Side-chain replacements in a minibinder against a Paenibacillus MerR family regulator

The site on this MerR family transcriptional regulator from Paenibacillus mixes nonpolar side chains with charged groups and exposed backbone. A binder must cover the former while compensating the latter for any water it displaces. All structures and binding outcomes here come from computation, not measurement.

Target sequence: MELTEHTLSISELSEKTGLSIDTIRYYEKIGILPSPHRKSNGQREYTSGDLERFIFITHLKRTQMPLKEIDRYIQFYMDQDYEGCFQVLQKHKEDIEVQMAEMSIALEKMNYKLDNFKSLVTDQNGK

Starting binder, 72 residues: SINARIAGMLYKTAEDMLAKGYISEYQRDYFRGRAKYAAELPDLEEGRERLDDLARRLKKIIEREERRRRAQ

Here is the predicted structure of the unmutated complex.
Amino acid sequence: MELTEHTLSISELSEKTGLSIDTIRYYEKIGILPSPHRKSNGQREYTSGDLERFIFITHLKRTQMPLKEIDRYIQFYMDQDYEGCFQVLQKHKEDIEVQMAEMSIALEKMNYKLDNFKSLVTDQNGK
Amino acid sequence: SINARIAGMLYKTAEDMLAKGYISEYQRDYFRGRAKYAAELPDLEEGRERLDDLARRLKKIIEREERRRRAQ
Repeated sequence: MELTEHTLSISELSEKTGLSIDTIRYYEKIGILPSPHRKSNGQREYTSGDLERFIFITHLKRTQMPLKEIDRYIQFYMDQDYEGCFQVLQKHKEDIEVQMAEMSIALEKMNYKLDNFKSLVTDQNGK
Repeated sequence: SINARIAGMLYKTAEDMLAKGYISEYQRDYFRGRAKYAAELPDLEEGRERLDDLARRLKKIIEREERRRRAQ
């Protein structure tokens, strides 16, 4: 029986992470993440572990973590400085909590606006 | 160039650390990629600063791992 370890092309990684190919290549070029292994034909190949690492970075990016701070987290991780990792993520968690509070306020304002327009529509139709 | 020479020394250090089990293959590839990027920067002073930082980071790992092994 052949044991297959499926690897991903850069196109497949881009599709699964939602990152553009240019973004993936940029992160590798500047060294945020290591360059992937290459096939004999020179094409990049990515493991499932690479996919997991890129997915985590997309979550940080989607929650508005600056690239500089993502890089700082990765530096701590690669240095095995887990207290540094904890502190960076704890600060970002606080930033996420602020974002959630702002989003809650925005949602309340939207509900108020929608309720008002429901009334205006009702008045126009049922007067 | 001096930065290419320094990067070469860091490559050897990372390979030795991998052989000793101080770092993983993933960490070795990360440090190698960082050293390569720094050595290729046209701004030689920035490149050198990044290489010096990498050297300090590797030294810190070595010291921690050697301490850990003495405690065993």

Binder helix 2 lies across the target's I32, P34 and M78, while helix 3 meets the target's Q75, D79 and Q80. Each trial modifies the baseline, the best design so far, and is compared with it.

Trial 1. Applied to the baseline, Y26L with Q27N, both in helix 2, is predicted to be binding-neutral. Like the tyrosine, L26 rests against the target's P34 and R53, though it exchanges target M78 for Y77. N27 keeps the glutamine's packing and backbone hydrogen bond to target M78. Smaller residues that preserve these roles appear tolerable, and the baseline stands.

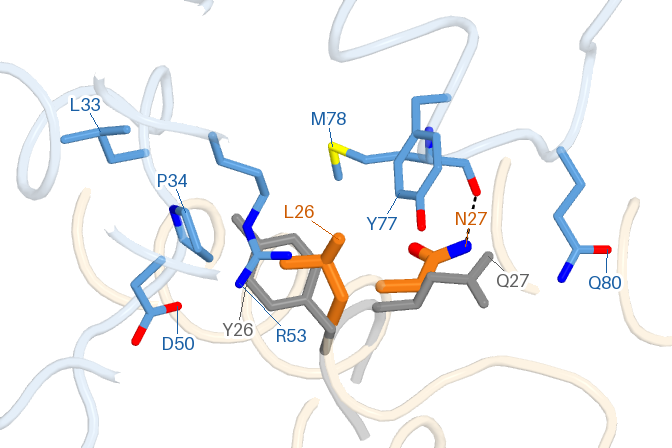
Y26L and Q27N near target P34, R53, Y77 and M78, with old side chains in gray, new ones in orange and target residues in blue. Throughout, dashed lines are the polar contacts of just the one model drawn; the text counts only contacts that most of the models share.

Trial 2. The Q27M, Y37R variant is built from the baseline and is predicted to be the weaker binder. M27 touches the target's M78 and Q80 but cannot donate the glutamine's hydrogen bond to the M78 backbone. R37, further along helix 2, retains the tyrosine's contact with target K29 and I30 and adds backbone hydrogen bonds to target E28 and K29. The missing bond at position 27 may outweigh these gains, though either replacement could be responsible.

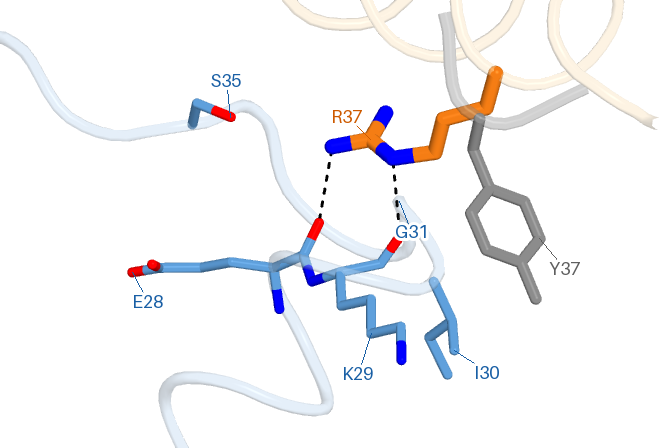
Y37R beside target E28, K29 and I30.

Trial 3. For F31V with R64E, predicted binding worsens sharply. In helix 2, valine scarcely reaches the target's M78, against which phenylalanine packs. In helix 3, glutamate gives up the arginine's hydrogen bonds to target Q80 and the D79 backbone. Binder Y26 also loses target P34 and M78. Reduced nonpolar cover and a new negative charge near the target's D79 and D81 are both plausible causes.

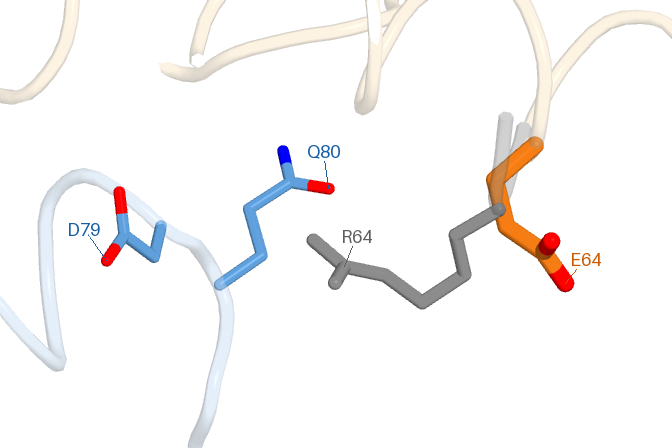
R64E near target D79 and Q80.

Trial 4. The Y22F, F31Y variant is predicted to engage the target more strongly than the baseline does. F22, in a binder loop, loses the backbone hydrogen bond that Y22 makes to target Q80. Y31 replaces simple packing on target M78 with hydrogen bonds to the M78 backbone and to D79. Binder Y26 and R57 gain hydrogen bonds to target R53 and Q75, respectively. The added hydroxyl seems suited to this polar helix end, although its effect is not isolated. Both replacements enter the baseline.

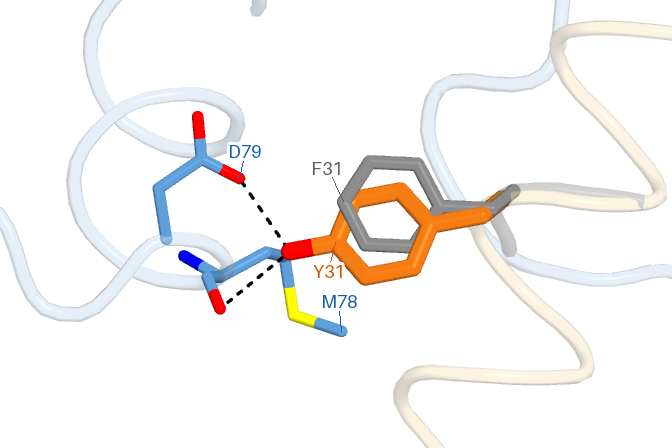
F31Y beside target M78 and D79.

Trial 5. With D29R and I61R, the binder is expected to be about as tight as the baseline. D29 in helix 2 only grazes the target's P34, whereas R29 hydrogen-bonds to target H37 and the S35 backbone. In helix 3, R61 keeps the isoleucine's contact with target D79 and reaches Q80 and the M78 backbone. Binder R64 loses its hydrogen bond to target Q80. Exposed polar contacts may gain little over contact with water, and neither replacement is kept.

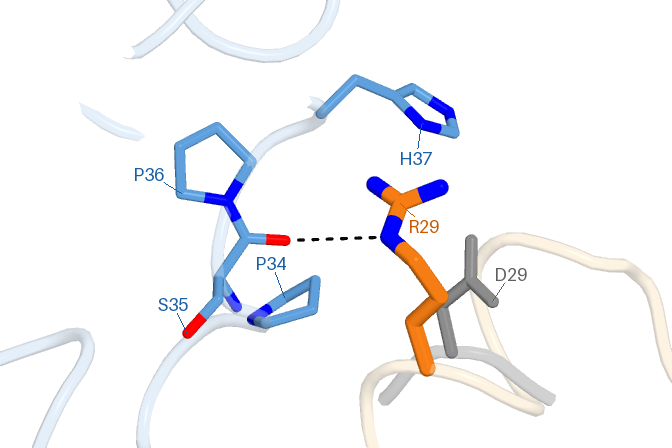
D29R near target P34, S35 and H37.

Trial 6. Applied to the baseline, Y26R with R57F strongly disfavors predicted binding. The variant has no reliable docked structure, so only the old contacts can be read. Y26 covers the target's P34, R53 and M78, and R57 in helix 3 forms a salt bridge with target D79 and a hydrogen bond with Q75. Phenylalanine can supply neither bond, while arginine at 26 would bring positive charge toward target R53.

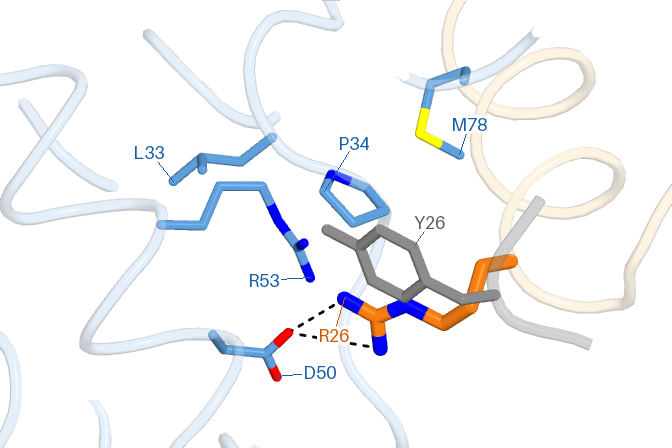
Y26R near target P34, D50, R53 and M78.

Trial 7. The R34A, R64Y variant is modelled as a much weaker binder. R34 in helix 2 forms a salt bridge with the target's D71 and both packs against and hydrogen-bonds to the target's G31 backbone. Alanine is too short for either role. Y64 likewise holds no lasting contact, abandoning the arginine's bonds to target D79 and Q80. Extra packing by binder Y30 and Y31 apparently cannot offset the two lost arginines.

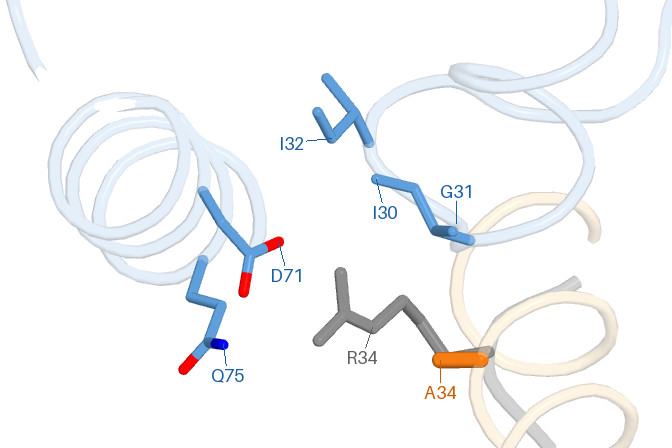
R34A near target G31 and D71.

Trial 8. For D29Q with Y30P, computed binding worsens greatly, and the binder cannot be placed with confidence. D29 makes little contact, but Y30 spans the target's nonpolar I32, P34 and M78. Proline removes that ring and lacks the backbone NH that helix 2 needs. It is the likelier cause, since position 29 accepts arginine in trial 5.

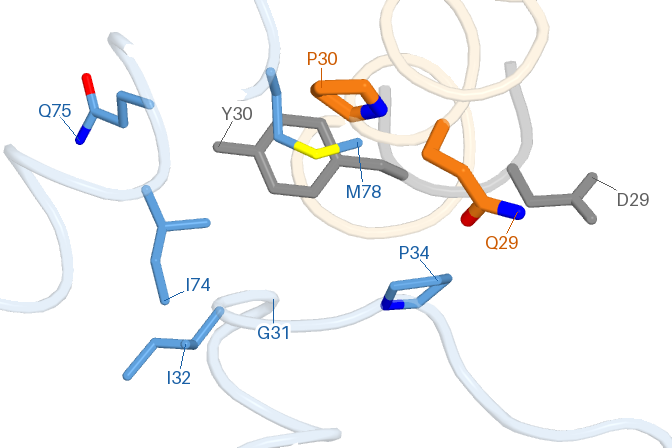
Y30P and D29Q near target I32, P34 and M78, with the variant overlaid on the baseline pose.

Trial 9. The Y37I, R64N variant is predicted to engage the target about as strongly as the baseline does. I37 retains the target's I30 but loses K29, and N64 lacks the arginine's bonds to target D79 and Q80. Meanwhile, binder Y31 adds packing on target M78 and a hydrogen bond to the D79 backbone, and binder F22 bonds to target Q80 through its backbone. These may compensate, so neither Y37 nor R64 appears indispensable here. The baseline is unchanged.

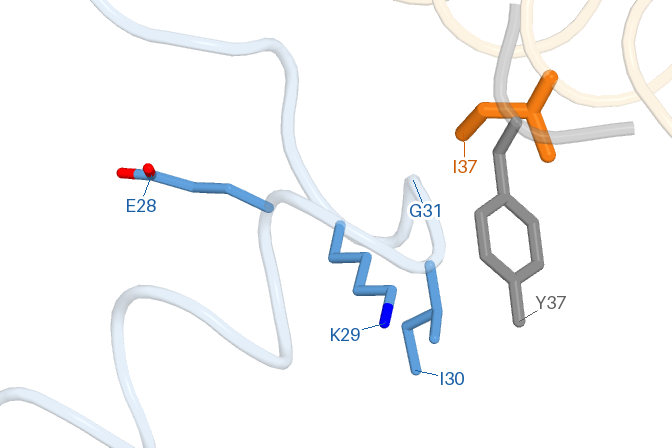
Y37I beside target K29 and I30.

Trial 10. Y26R with E65K gives a looser predicted binder than the baseline. R26 keeps the target's P34 and forms a salt bridge with D50, but it loses M78 and sits near the like charge of target R53, the tyrosine's hydrogen-bond partner. K65 in helix 3 bonds to target Q80, which the glutamate hardly reaches. Binder R34 also loses target G31. The new bonds probably fail to repay the lost packing and the charge repulsion.

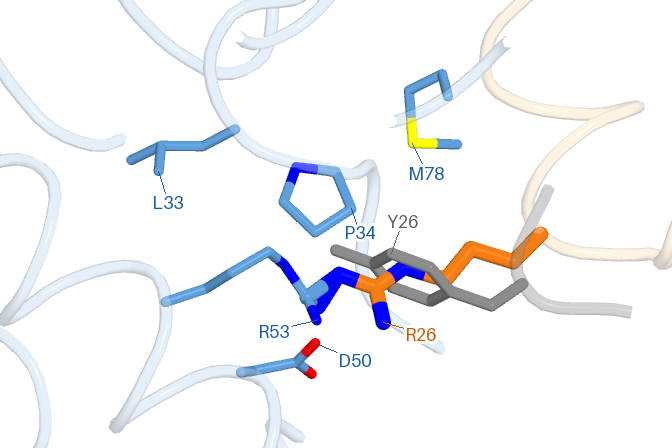
Y26R among target P34, D50, R53 and M78.

Trial 11. Applied to the baseline, Y31L with K36R, both in helix 2, disfavors predicted binding. L31 only brushes the target's M78 and has no hydroxyl for the bonds to its backbone and to D79. R36 hydrogen-bonds to target S35, where the lysine has no stable partner. The binder shifts, and its Y26 loses packing on target P34 and M78. As in trial 3, an aliphatic residue at 31 accompanies this loss, suggesting that the ring helps seat the helix.

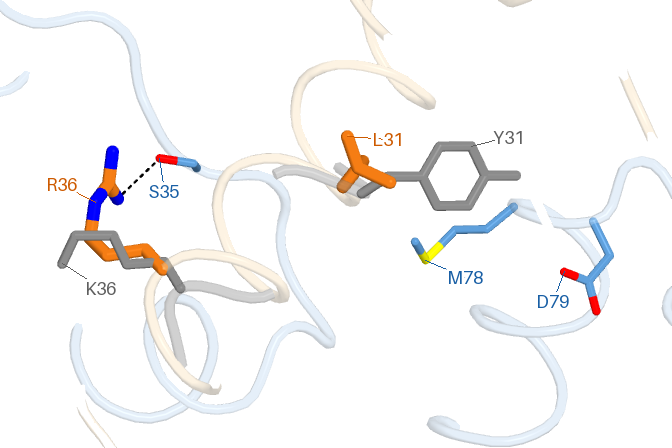
Y31L and K36R near target S35, M78 and D79.

Trial 12. The Y11K, I61Y variant is predicted to be the stronger binder. Position 11 in helix 1 has no persistent target contact before or after. I61 packs only on the target's D79, whereas Y61 covers D79 and Q80 and hydrogen-bonds to Q80, as binder R64 ceases to do. A broad ring with a polar tip plausibly suits this edge of the site, though an indirect effect of K11 remains possible. Both replacements enter the baseline.

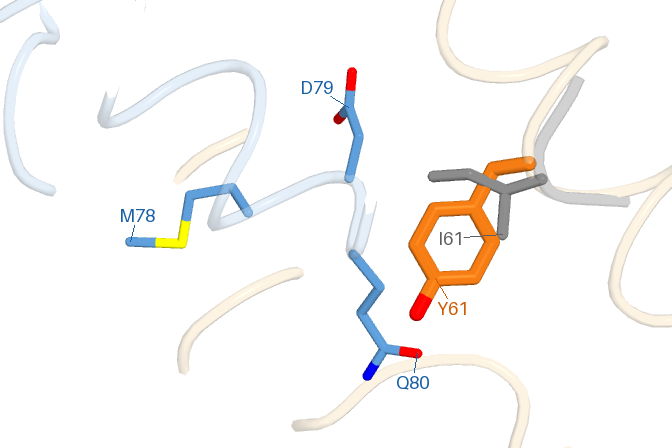
I61Y beside target M78, D79 and Q80.

Trial 13. For Q27M with R57T, expected binding worsens severely, leaving no trustworthy pose. Methionine cannot make Q27's hydrogen bond to the target's M78 backbone. Threonine is uncharged and probably too short to replace R57's bonds to target Q75 and D79. Q27M accompanies a smaller loss on the starting design in trial 2, which suggests that removing R57 adds to the damage.

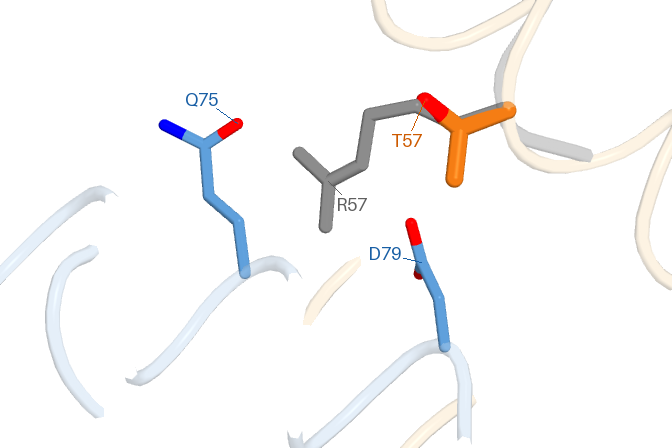
R57T near target Q75 and D79, with the variant overlaid on the baseline pose.

Trial 14. The D29L, K60R variant is predicted to engage the target far less strongly than the baseline does. L29 remains marginal, skimming the target's P34 and H37. K60 in helix 3 forms a salt bridge with target D81, which R60 fails to maintain despite its identical charge. Binder R57 also loses its hydrogen bond to target Q75. Salt-bridge geometry may matter, but these changes do not fully explain so large a drop.

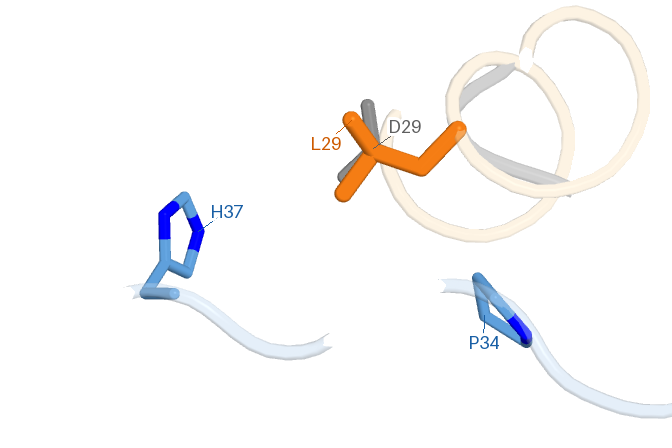
D29L near target P34 and H37.

Trial 15. R34F with R57F gives a much looser predicted binder, with no dependable placement on the target. The two arginines pair with the target's D71 and D79 and hydrogen-bond to its G31 backbone and Q75. Phenylalanines offer bulk without charge or donors, and would presumably leave both carboxylates without these partners.

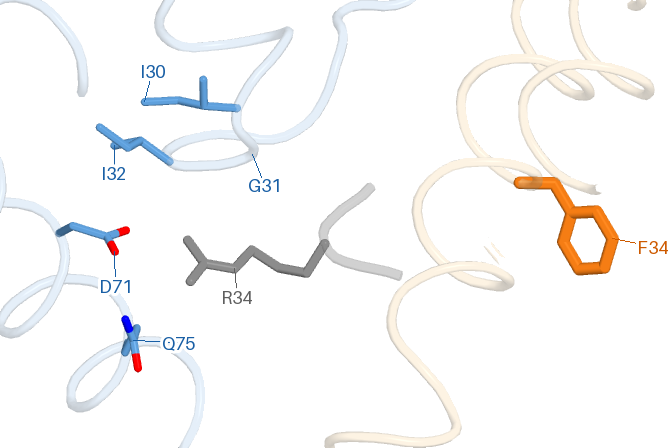
R34F near target G31, D71 and Q75, with the variant overlaid on the baseline pose.

Trial 16. Applied to the baseline, Y26R with Y31L heavily disfavors predicted binding, and the docked arrangement is uncertain. The pair removes Y26's packing on the target's P34, R53 and M78 together with Y31's hydrogen bonds to target M78 and D79. Each replacement accompanies a smaller loss in trial 10 or 11, so their costs may accumulate.

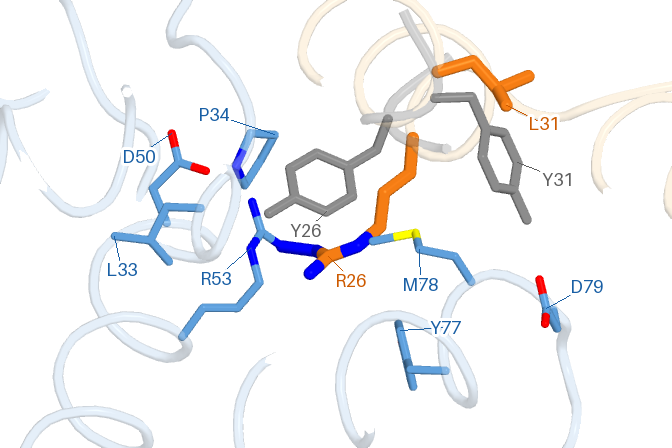
Y26R and Y31L near target P34, R53, M78 and D79.

Trial 17. The Y61K, R64D variant is modelled as by far the weaker binder. K61 keeps a hydrogen bond to the target's Q80 but loses the tyrosine's packing on D79 and Q80. D64 makes none of the arginine's contacts, the binder moves, and its K60 separates from target D81. Because asparagine at 64 is tolerated in trial 9, repulsion from the target's aspartates is a reasonable inference, alongside the loss of the ring.

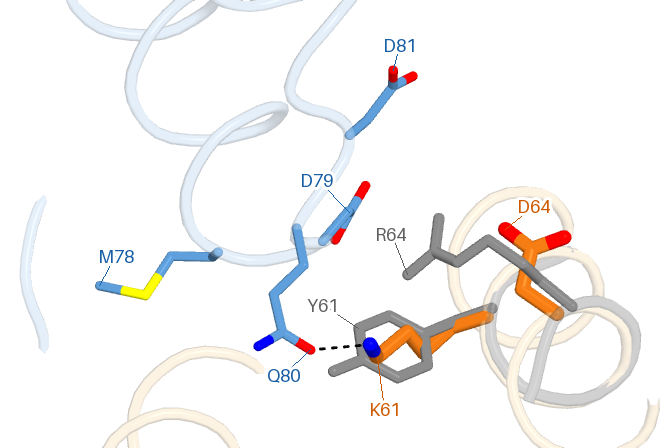
Y61K and R64D near target D79, Q80 and D81.

Trial 18. For R34L with R64T, predicted binding worsens substantially, and no credible pose emerges. Leucine cannot reproduce R34's bonds to the target's D71 and G31 backbone, and threonine is unlikely to reach the target's D79 backbone and Q80 as R64 does. Given the tolerance for R64N, position 34 is the stronger suspect, though it is never changed alone.

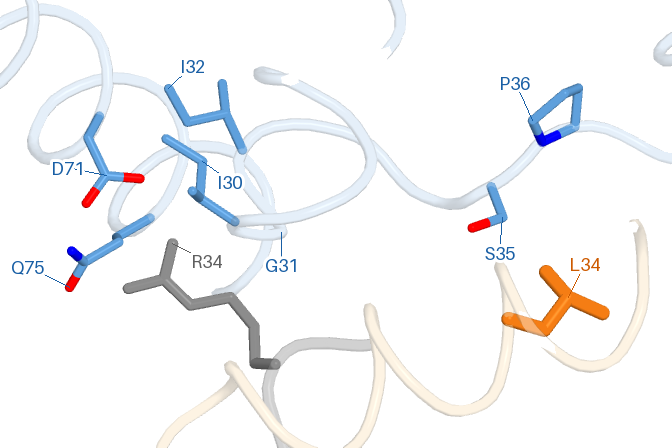
R34L near target G31, D71 and Q75, with the variant overlaid on the baseline pose.

The best design is that of trial 12, carrying Y11K, Y22F, F31Y and I61Y. Its modelled interface is confident, and it is predicted to bind far better than the starting design.

Final binder: SINARIAGMLKKTAEDMLAKGFISEYQRDYYRGRAKYAAELPDLEEGRERLDDLARRLKKYIEREERRRRAQ

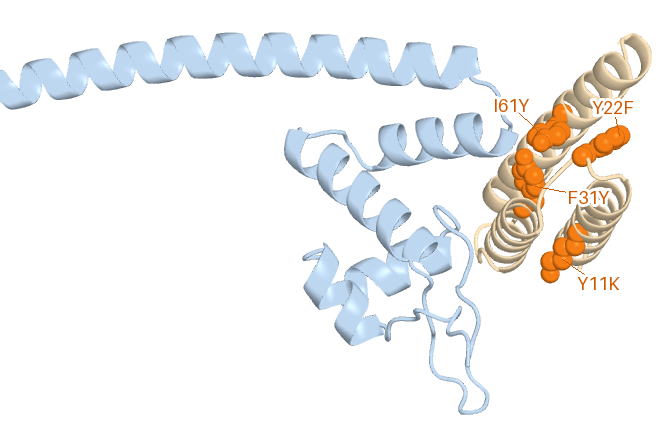
The final complex, with the target in pale blue, the binder in pale orange and side chains that differ from the start as orange spheres.

Since the replacements come in pairs, preferences at single positions are inferences. In binder helix 2, the predictions favor nonpolar cover of the target's I32, P34 and M78, supplied by Y30 and by Y26, for which leucine is tolerated. They favor an amide at binder position 27 and tyrosine at 31, both hydrogen-bonding to the target's M78 backbone. Tyrosine is also favored at binder position 61, against target D79 and Q80. The target's aspartates call for positive partners: binder R34 for D71, R57 for D79 and, less certainly, K60 for D81. Binder positions 37 and 64 allow some latitude.

On the binder, the predictions argue against uncharged residues at 34 or 57, arginine at 26, methionine at 27, proline at 30, aliphatic residues at 31 and acids at 64. Extra hydrogen bonds around the rim bring no dependable predicted gain, so the central packing and charge pairs are the features to preserve.